# Fitting a minibinder to a MerR family regulator

This site posed a problem of mixed chemistry: aromatic and aliphatic side chains lay among positive charges, hydroxyls and exposed backbone, so a binder had to cover greasy surface without stranding polar groups. The target was a MerR family transcriptional regulator from Pseudoalteromonas, possibly just one domain of it.

Target sequence: MNVMEFSKRVGISPHTIRYYDKVGLFNETRRLPNGHRCFQNEDIVWLEFILRLKDTGMTIAEIHKYAELRKKGQKTIAKRQAMLCEHSIKLEQQIKTQQKHLEKLNDKINYYQSLKESK

Starting 91-residue minibinder: SSFERLRRIARRVLRYYIRLLRLAVEEIERNGRVSEQLLDAIAFAAYLLESMPDYFAELAERRRSGAGEAAEEKLLEEVEKAEREMYGMYQ

Predicted starting complex, target first:
Amino acid sequence: MNVMEFSKRVGISPHTIRYYDKVGLFNETRRLPNGHRCFQNEDIVWLEFILRLKDTGMTIAEIHKYAELRKKGQKTIAKRQAMLCEHSIKLEQQIKTQQKHLEKLNDKINYYQSLKESK
Amino acid sequence: SSFERLRRIARRVLRYYIRLLRLAVEEIERNGRVSEQLLDAIAFAAYLLESMPDYFAELAERRRSGAGEAAEEKLLEEVEKAEREMYGMYQ
Repeated sequence: MNVMEFSKRVGISPHTIRYYDKVGLFNETRRLPNGHRCFQNEDIVWLEFILRLKDTGMTIAEIHKYAELRKKGQKTIAKRQAMLCEHSIKLEQQIKTQQKHLEKLNDKINYYQSLKESK
Repeated sequence: SSFERLRRIARRVLRYYIRLLRLAVEEIERNGRVSEQLLDAIAFAAYLLESMPDYFAELAERRRSGAGEAAEEKLLEEVEKAEREMYGMYQ
């Protein structure tokens, strides 16, 4: 599928998809005669995965390192797993921190509710 | 017109880029370096600006179908989201 059709399926602008291609997040295969990248269904699953990594705080540089390891196949599975484990630990700490913030916010909300009820 | 809309997109991306460069100066003055998150944002905005002439030519070709409008709206949403996320990091 072309970049416009791929964009529609994944909900990401063609501009952002072309940028991800430029920075090396996709495999270097299957070009159309005009030099434009031809996207496969496997690329949908891959892009959705890296978007989750990005949305949870991985930088483009970190995702690119992961993508380069993935291109090398089975011999890098342990390294890729280690990268994801490290990210998972960071994400867990962020969740715990946000849960603490939510608890304090709820305390403030309950305080205002008590003030409203005493009027 | 269609060129007026494309000009508006270019101005929006340029404004974002200028804000990012101002943040980069502030980070250098404060910390002596620029964070990777800010560098990622700068690289993306620079890519969009560099690609504008080719993008405008391609979009003008596709305008009769209307497909360009949806892609442009999505790009603007992505730029606005990126700006909000970057601003949130500096609060």

All structures and binding outcomes here came from computation, and none was measured.

## 1. Asparagine in place of Gln37

Gln37, in binder helix 2, only grazed the target's Gly57 and Thr59. Shortening it was predicted to improve binding, and the variant became the current lead.

Asn37 made equally faint contact, but the binder shifted, bringing its Phe44, Tyr47 and Leu48 against target His15 while Glu36 lost its hydrogen bond to target Thr59. The benefit probably came from that repositioning.

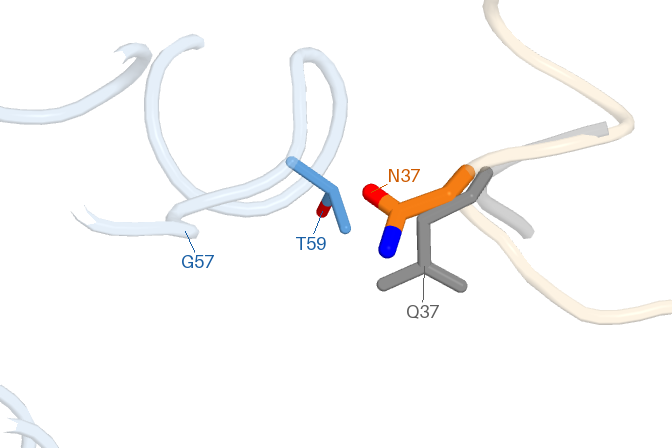
Asparagine in place of Gln37 near Gly57 and Thr59, with the old side chain gray, the new one orange and target residues blue. These views use one predicted model apiece and draw its polar contacts as dashes; the description keeps to bonds found in a majority of the models.

## 2. Lysine in place of Tyr47

Tyr47, in helix 2, rested against the target's His15, Tyr19 and Lys22. With lysine, computed binding fell sharply.

No reliable binding arrangement emerged. A positive charge beside target Lys22 and Arg18 was a plausible cause.

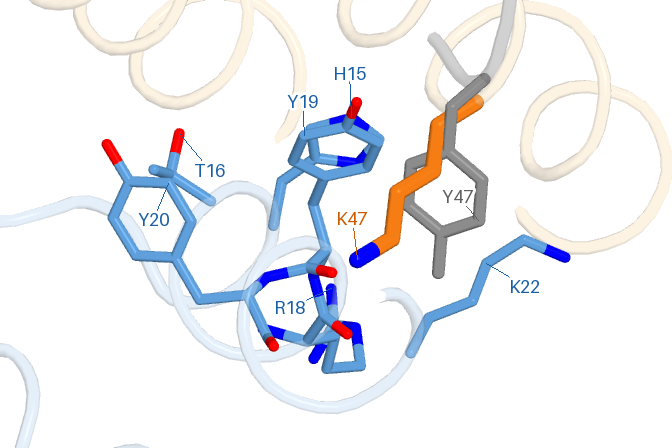
Lysine in place of Tyr47, overlaid on the earlier pose near target His15, Arg18, Tyr19 and Lys22.

## 3. Phenylalanine in place of Tyr47

This replacement removed only the hydroxyl from the ring lying against target His15, Tyr19 and Lys22. It was predicted to weaken binding.

Phe47 kept those neighbors, although binder Tyr55 lost a hydrogen bond to target Arg18. A polar tip may have suited this charged edge better than a bare ring.

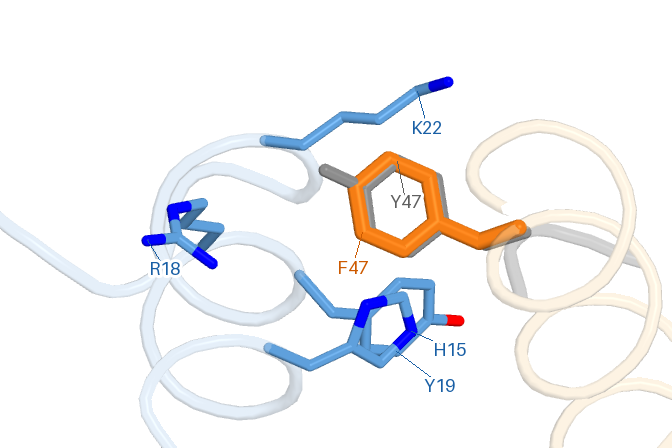
Phenylalanine in place of Tyr47, with target His15, Arg18, Tyr19 and Lys22.

## 4. Glutamate in place of Tyr47

Here an acid replaced the ring beside target His15, Tyr19 and Lys22. Computed binding hardly moved, and the current lead kept tyrosine.

Glu47 gave up His15, still touched Tyr19 and formed a salt bridge with Lys22. The charge pairing presumably offset the lost ring.

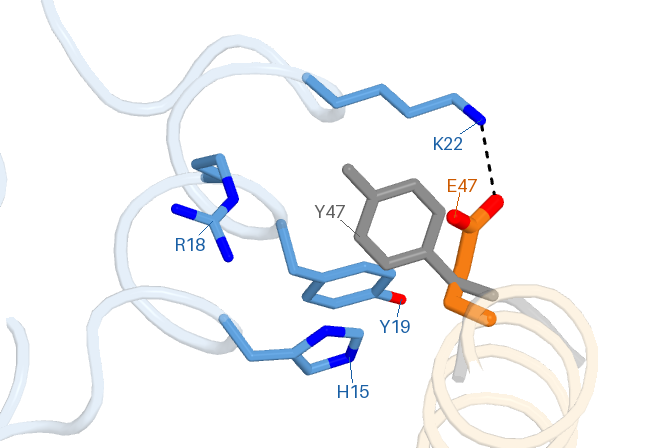
Glutamate in place of Tyr47, with target His15, Arg18, Tyr19 and Lys22.

## 5. Tryptophan in place of Met89

Met89, near the end of helix 3, leaned on target Lys54. Tryptophan brought a predicted gain and was carried forward.

The indole reached the target's Tyr19, Tyr20 and Ile60 as well as Lys54, and binder Glu36 regained its hydrogen bond to Thr59. The broad ring likely covered hydrophobic surface that methionine had left open.

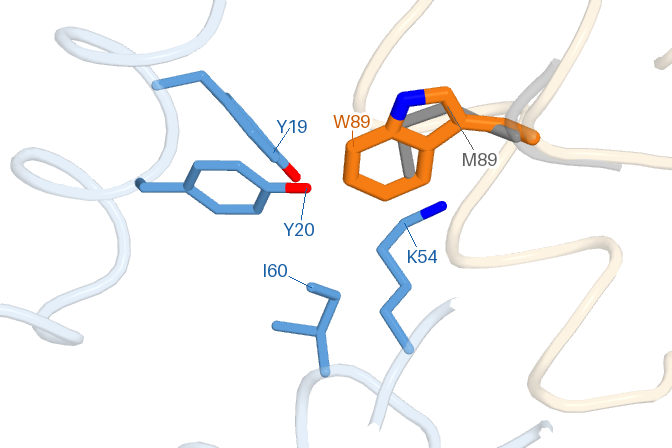
Tryptophan in place of Met89, among target Tyr19, Tyr20, Lys54 and Ile60.

## 6. Phenylalanine in place of Leu48

Leu48, in helix 2, touched target His15. The replacement was predicted to strengthen binding, so it joined Asn37 and Trp89 in the current lead.

Phe48 had the same partner. A flat ring may have fitted the imidazole better than a branched chain, though the contacts alone did not show why.

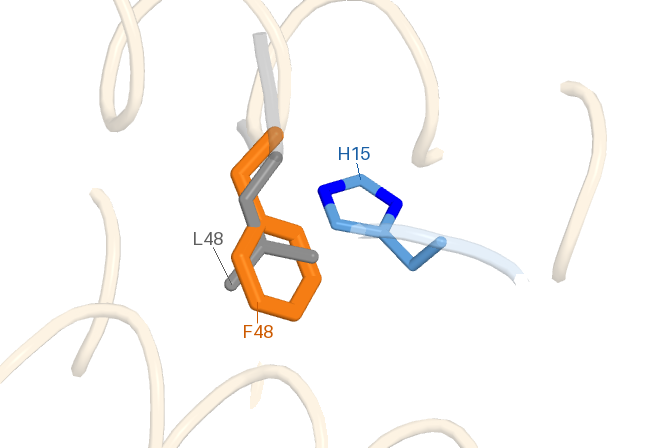
Phenylalanine in place of Leu48, beside target His15.

## 7. Arginine in place of Tyr47

Tyr47 still lay against target His15, Tyr19 and Lys22 when arginine was tried. The result was a large predicted loss.

As with lysine, the complex could not be modelled with confidence. Together with the tolerated glutamate, this suggested repulsion from the target's positive side chains.

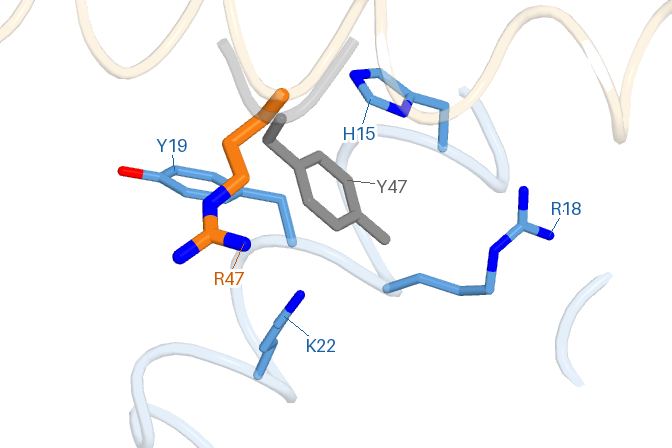
Arginine in place of Tyr47, near target His15, Arg18, Tyr19 and Lys22.

## 8. Aspartate in place of Glu85

Glu85, in helix 3, sat against target Ile12 and Ser13, hydrogen bonding to the Ser13 backbone and the Ser13 and Thr16 side chains. Aspartate was predicted to impair binding severely.

The binder's placement became uncertain. Since the charge was unchanged, reach was the likely issue: a carboxylate on a shorter chain may have missed those partners.

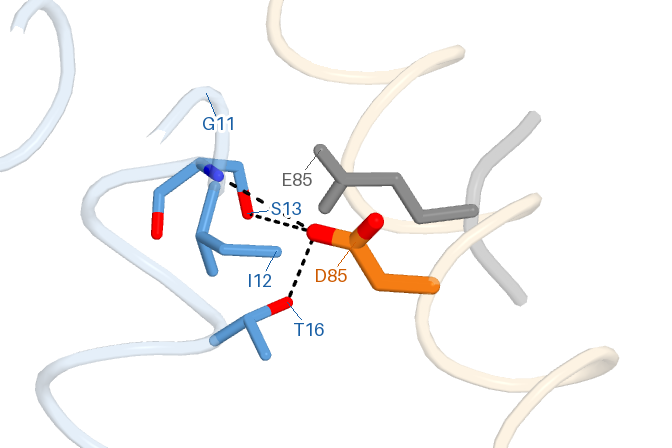
Aspartate in place of Glu85, near target Gly11, Ile12, Ser13 and Thr16.

## 9. Phenylalanine in place of Glu78

In the current lead, Glu78 of helix 3 only brushed target Met4, Ser13 and Pro14. Computed binding went down steeply with phenylalanine.

The prediction gave no trustworthy complex. Added bulk or the missing negative charge could have been responsible.

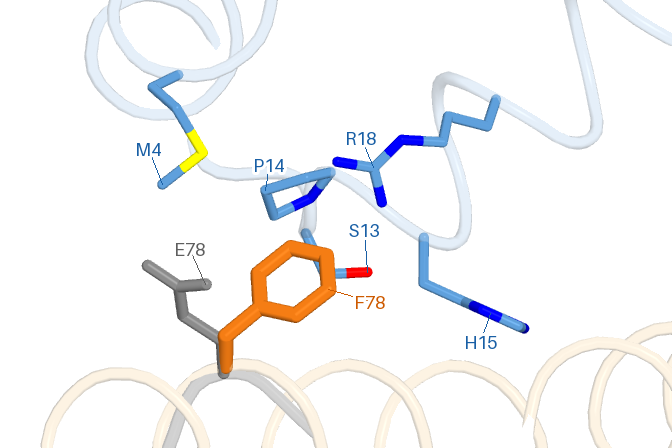
Phenylalanine in place of Glu78, overlaid on the earlier pose near target Met4, Ser13, Pro14 and His15.

## 10. Tyrosine in place of Glu78

Tyrosine offered a ring with a hydroxyl where Glu78 skimmed target Met4, Ser13 and Pro14. It was predicted to weaken binding greatly.

Tyr78 met Ser13, Pro14 and His15 and hydrogen bonded to the His15 backbone. However, binder Glu36 left Thr59, and Asp40 lost its bond to the Ile60 backbone. The local contacts apparently came at the expense of the fit elsewhere.

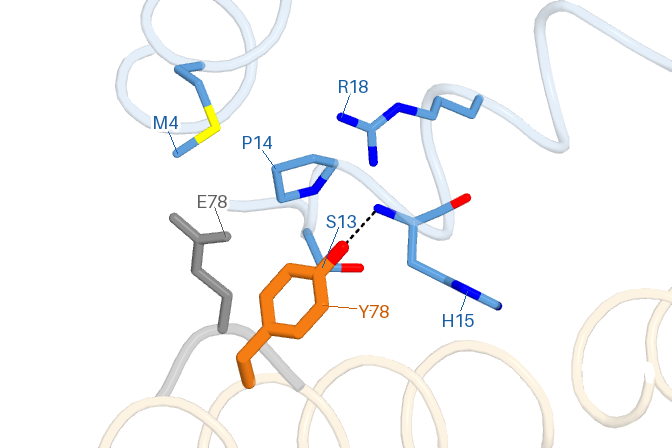
Tyrosine in place of Glu78, with target Ser13, Pro14 and His15.

## 11. Phenylalanine in place of Tyr47, with Trp89 and Phe48 present

The hydroxyl was again removed from the ring contacting target His15, Tyr19 and Lys22. This time the predicted loss was large.

Phe47 kept those contacts and added Arg18, but binder Glu36 and Asp40 lost their hydrogen bonds to Thr59 and Ile60. The hydroxyl perhaps helped position helix 2, although it had no evident bonding partner on the target.

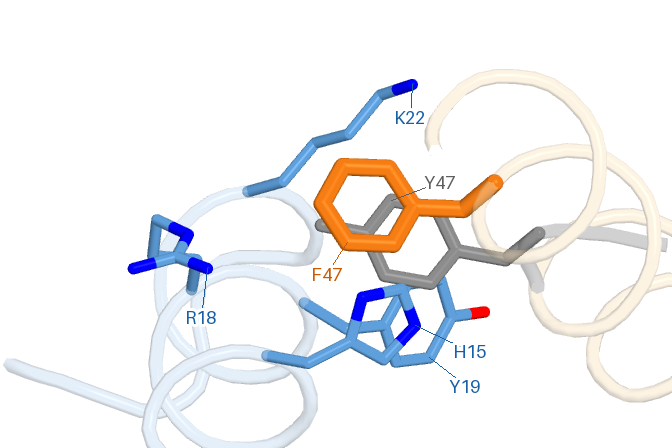
Phenylalanine in place of Tyr47, beside target His15, Arg18, Tyr19 and Lys22.

## 12. Arginine in place of Glu78

This replacement reversed the charge of a residue lightly touching target Met4, Ser13 and Pro14. Computed binding dropped far below that of the current lead.

No dependable pose was found. Phenylalanine, tyrosine and arginine all added size and removed the acid, so the two explanations could not be separated.

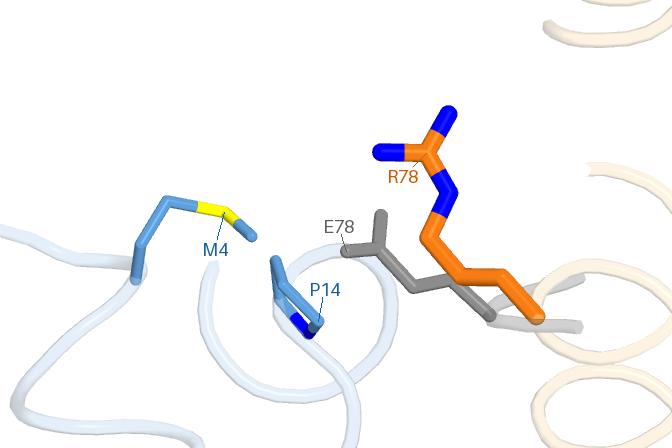
Arginine in place of Glu78, near target Met4 and Pro14.

## 13. Leucine in place of Phe44

Phe44, in helix 2, nestled against target His15, Thr16 and Tyr19. Leucine was predicted to impair binding substantially.

Leu44 retained only Tyr19, while binder Trp89 lost contact with that tyrosine and Glu36 lost its bond to Thr59. The larger ring probably both filled this space and supported the surrounding interface.

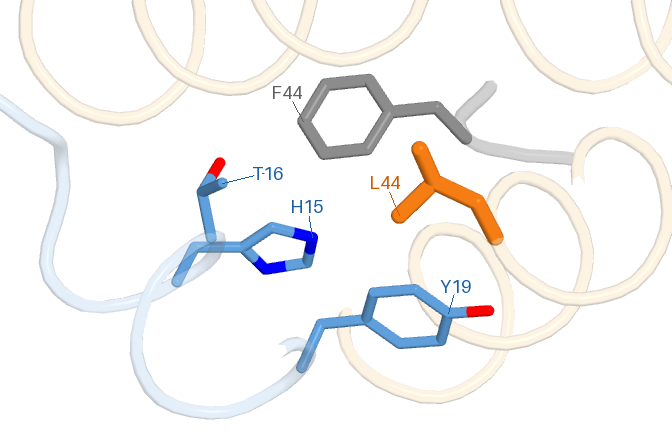
Leucine in place of Phe44, with target His15, Thr16 and Tyr19.

## 14. Serine in place of Asp40

Asp40, in helix 2, touched target Ile60 and hydrogen bonded to its backbone. With serine, computed binding went down.

Ser40 still touched Ile60, and its own backbone bonded to target Tyr19. Binder Asn37 picked up the Ile60 and Ala61 backbones, but Glu36 left Thr59 and Phe44 left His15. The new bonds seemingly did not make up for the carboxylate's hold.

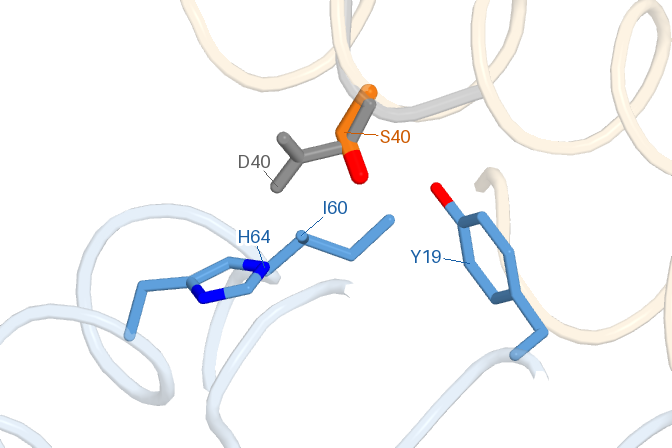
Serine in place of Asp40, with the old binder overlaid on the new pose near target Tyr19, Ile60 and His64.

## 15. Proline in place of Glu36

Glu36, early in helix 2, lay against target Thr59 and hydrogen bonded to it. Predicted binding stayed about level, and the current lead was retained.

Pro36 made only glancing contact with Thr59. That bond thus appeared dispensable, and its loss in other variants was more likely a symptom of movement than the cause of their results.

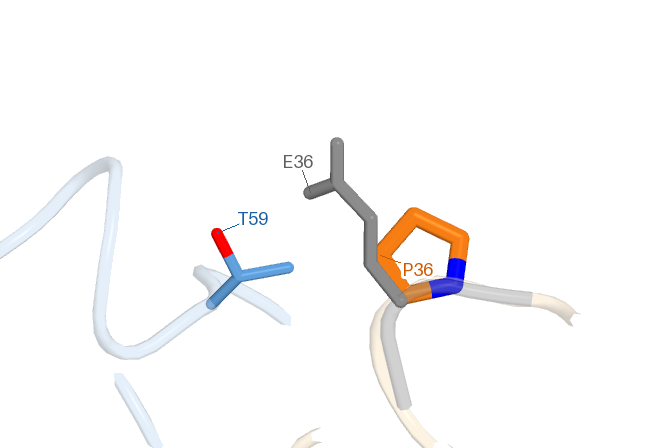
Proline in place of Glu36, beside target Thr59.

## 16. Serine in place of Tyr55

Tyr55, in helix 2, rested on target His15 and hydrogen bonded to it. Serine produced a large predicted loss.

Ser55 had no consistent target contact. Binder Ser51 bonded to His15 instead, while Glu36 and Asp40 lost their hydrogen bonds. A hydroxyl without the ring's length and surface was apparently insufficient.

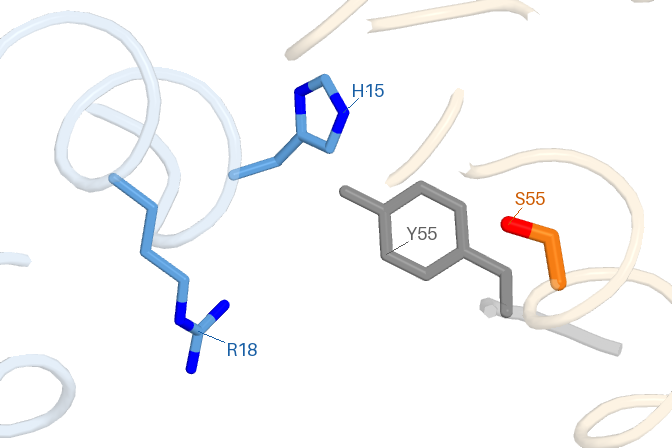
Serine in place of Tyr55, near target His15 and Arg18.

## What the predictions favored

The best design was variant 6, carrying Asn37, Phe48 and Trp89. Its interface was modelled with confidence, and it was predicted to bind far better than the start.

Final sequence: SSFERLRRIARRVLRYYIRLLRLAVEEIERNGRVSENLLDAIAFAAYFLESMPDYFAELAERRRSGAGEAAEEKLLEEVEKAEREMYGWYQ

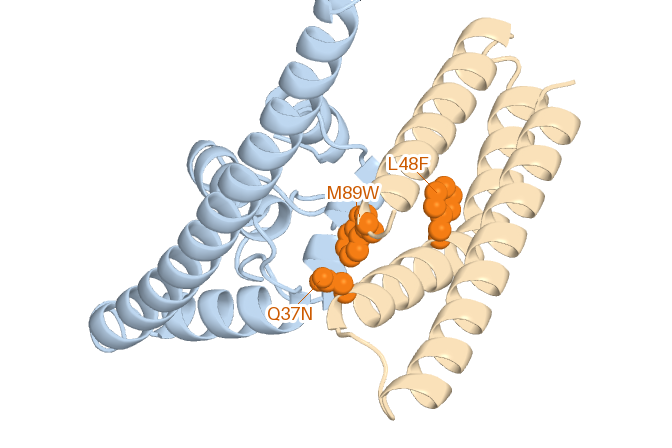
The final complex, with the target pale blue, the binder pale orange and the changed side chains as orange spheres.

The predictions favored aromatic coverage of the target's His15 and Tyr19. Binder Phe44, Tyr47, Phe48 and Tyr55 surrounded His15, while Trp89 spanned Tyr19, Tyr20, Lys54 and Ile60. They also favored acids that could reach exposed backbone: Glu85 at target Ser13, and Asp40 at target Ile60. Binder position 47 suited tyrosine or, in an earlier lead, glutamate. Position 37 preferred asparagine to glutamine, and position 36 tolerated proline.

The replacements to avoid were a positive charge or bare phenyl ring at binder position 47, smaller side chains at 40, 44, 55 or 85, and bulky, nonacidic residues at 78, however slight its contacts looked.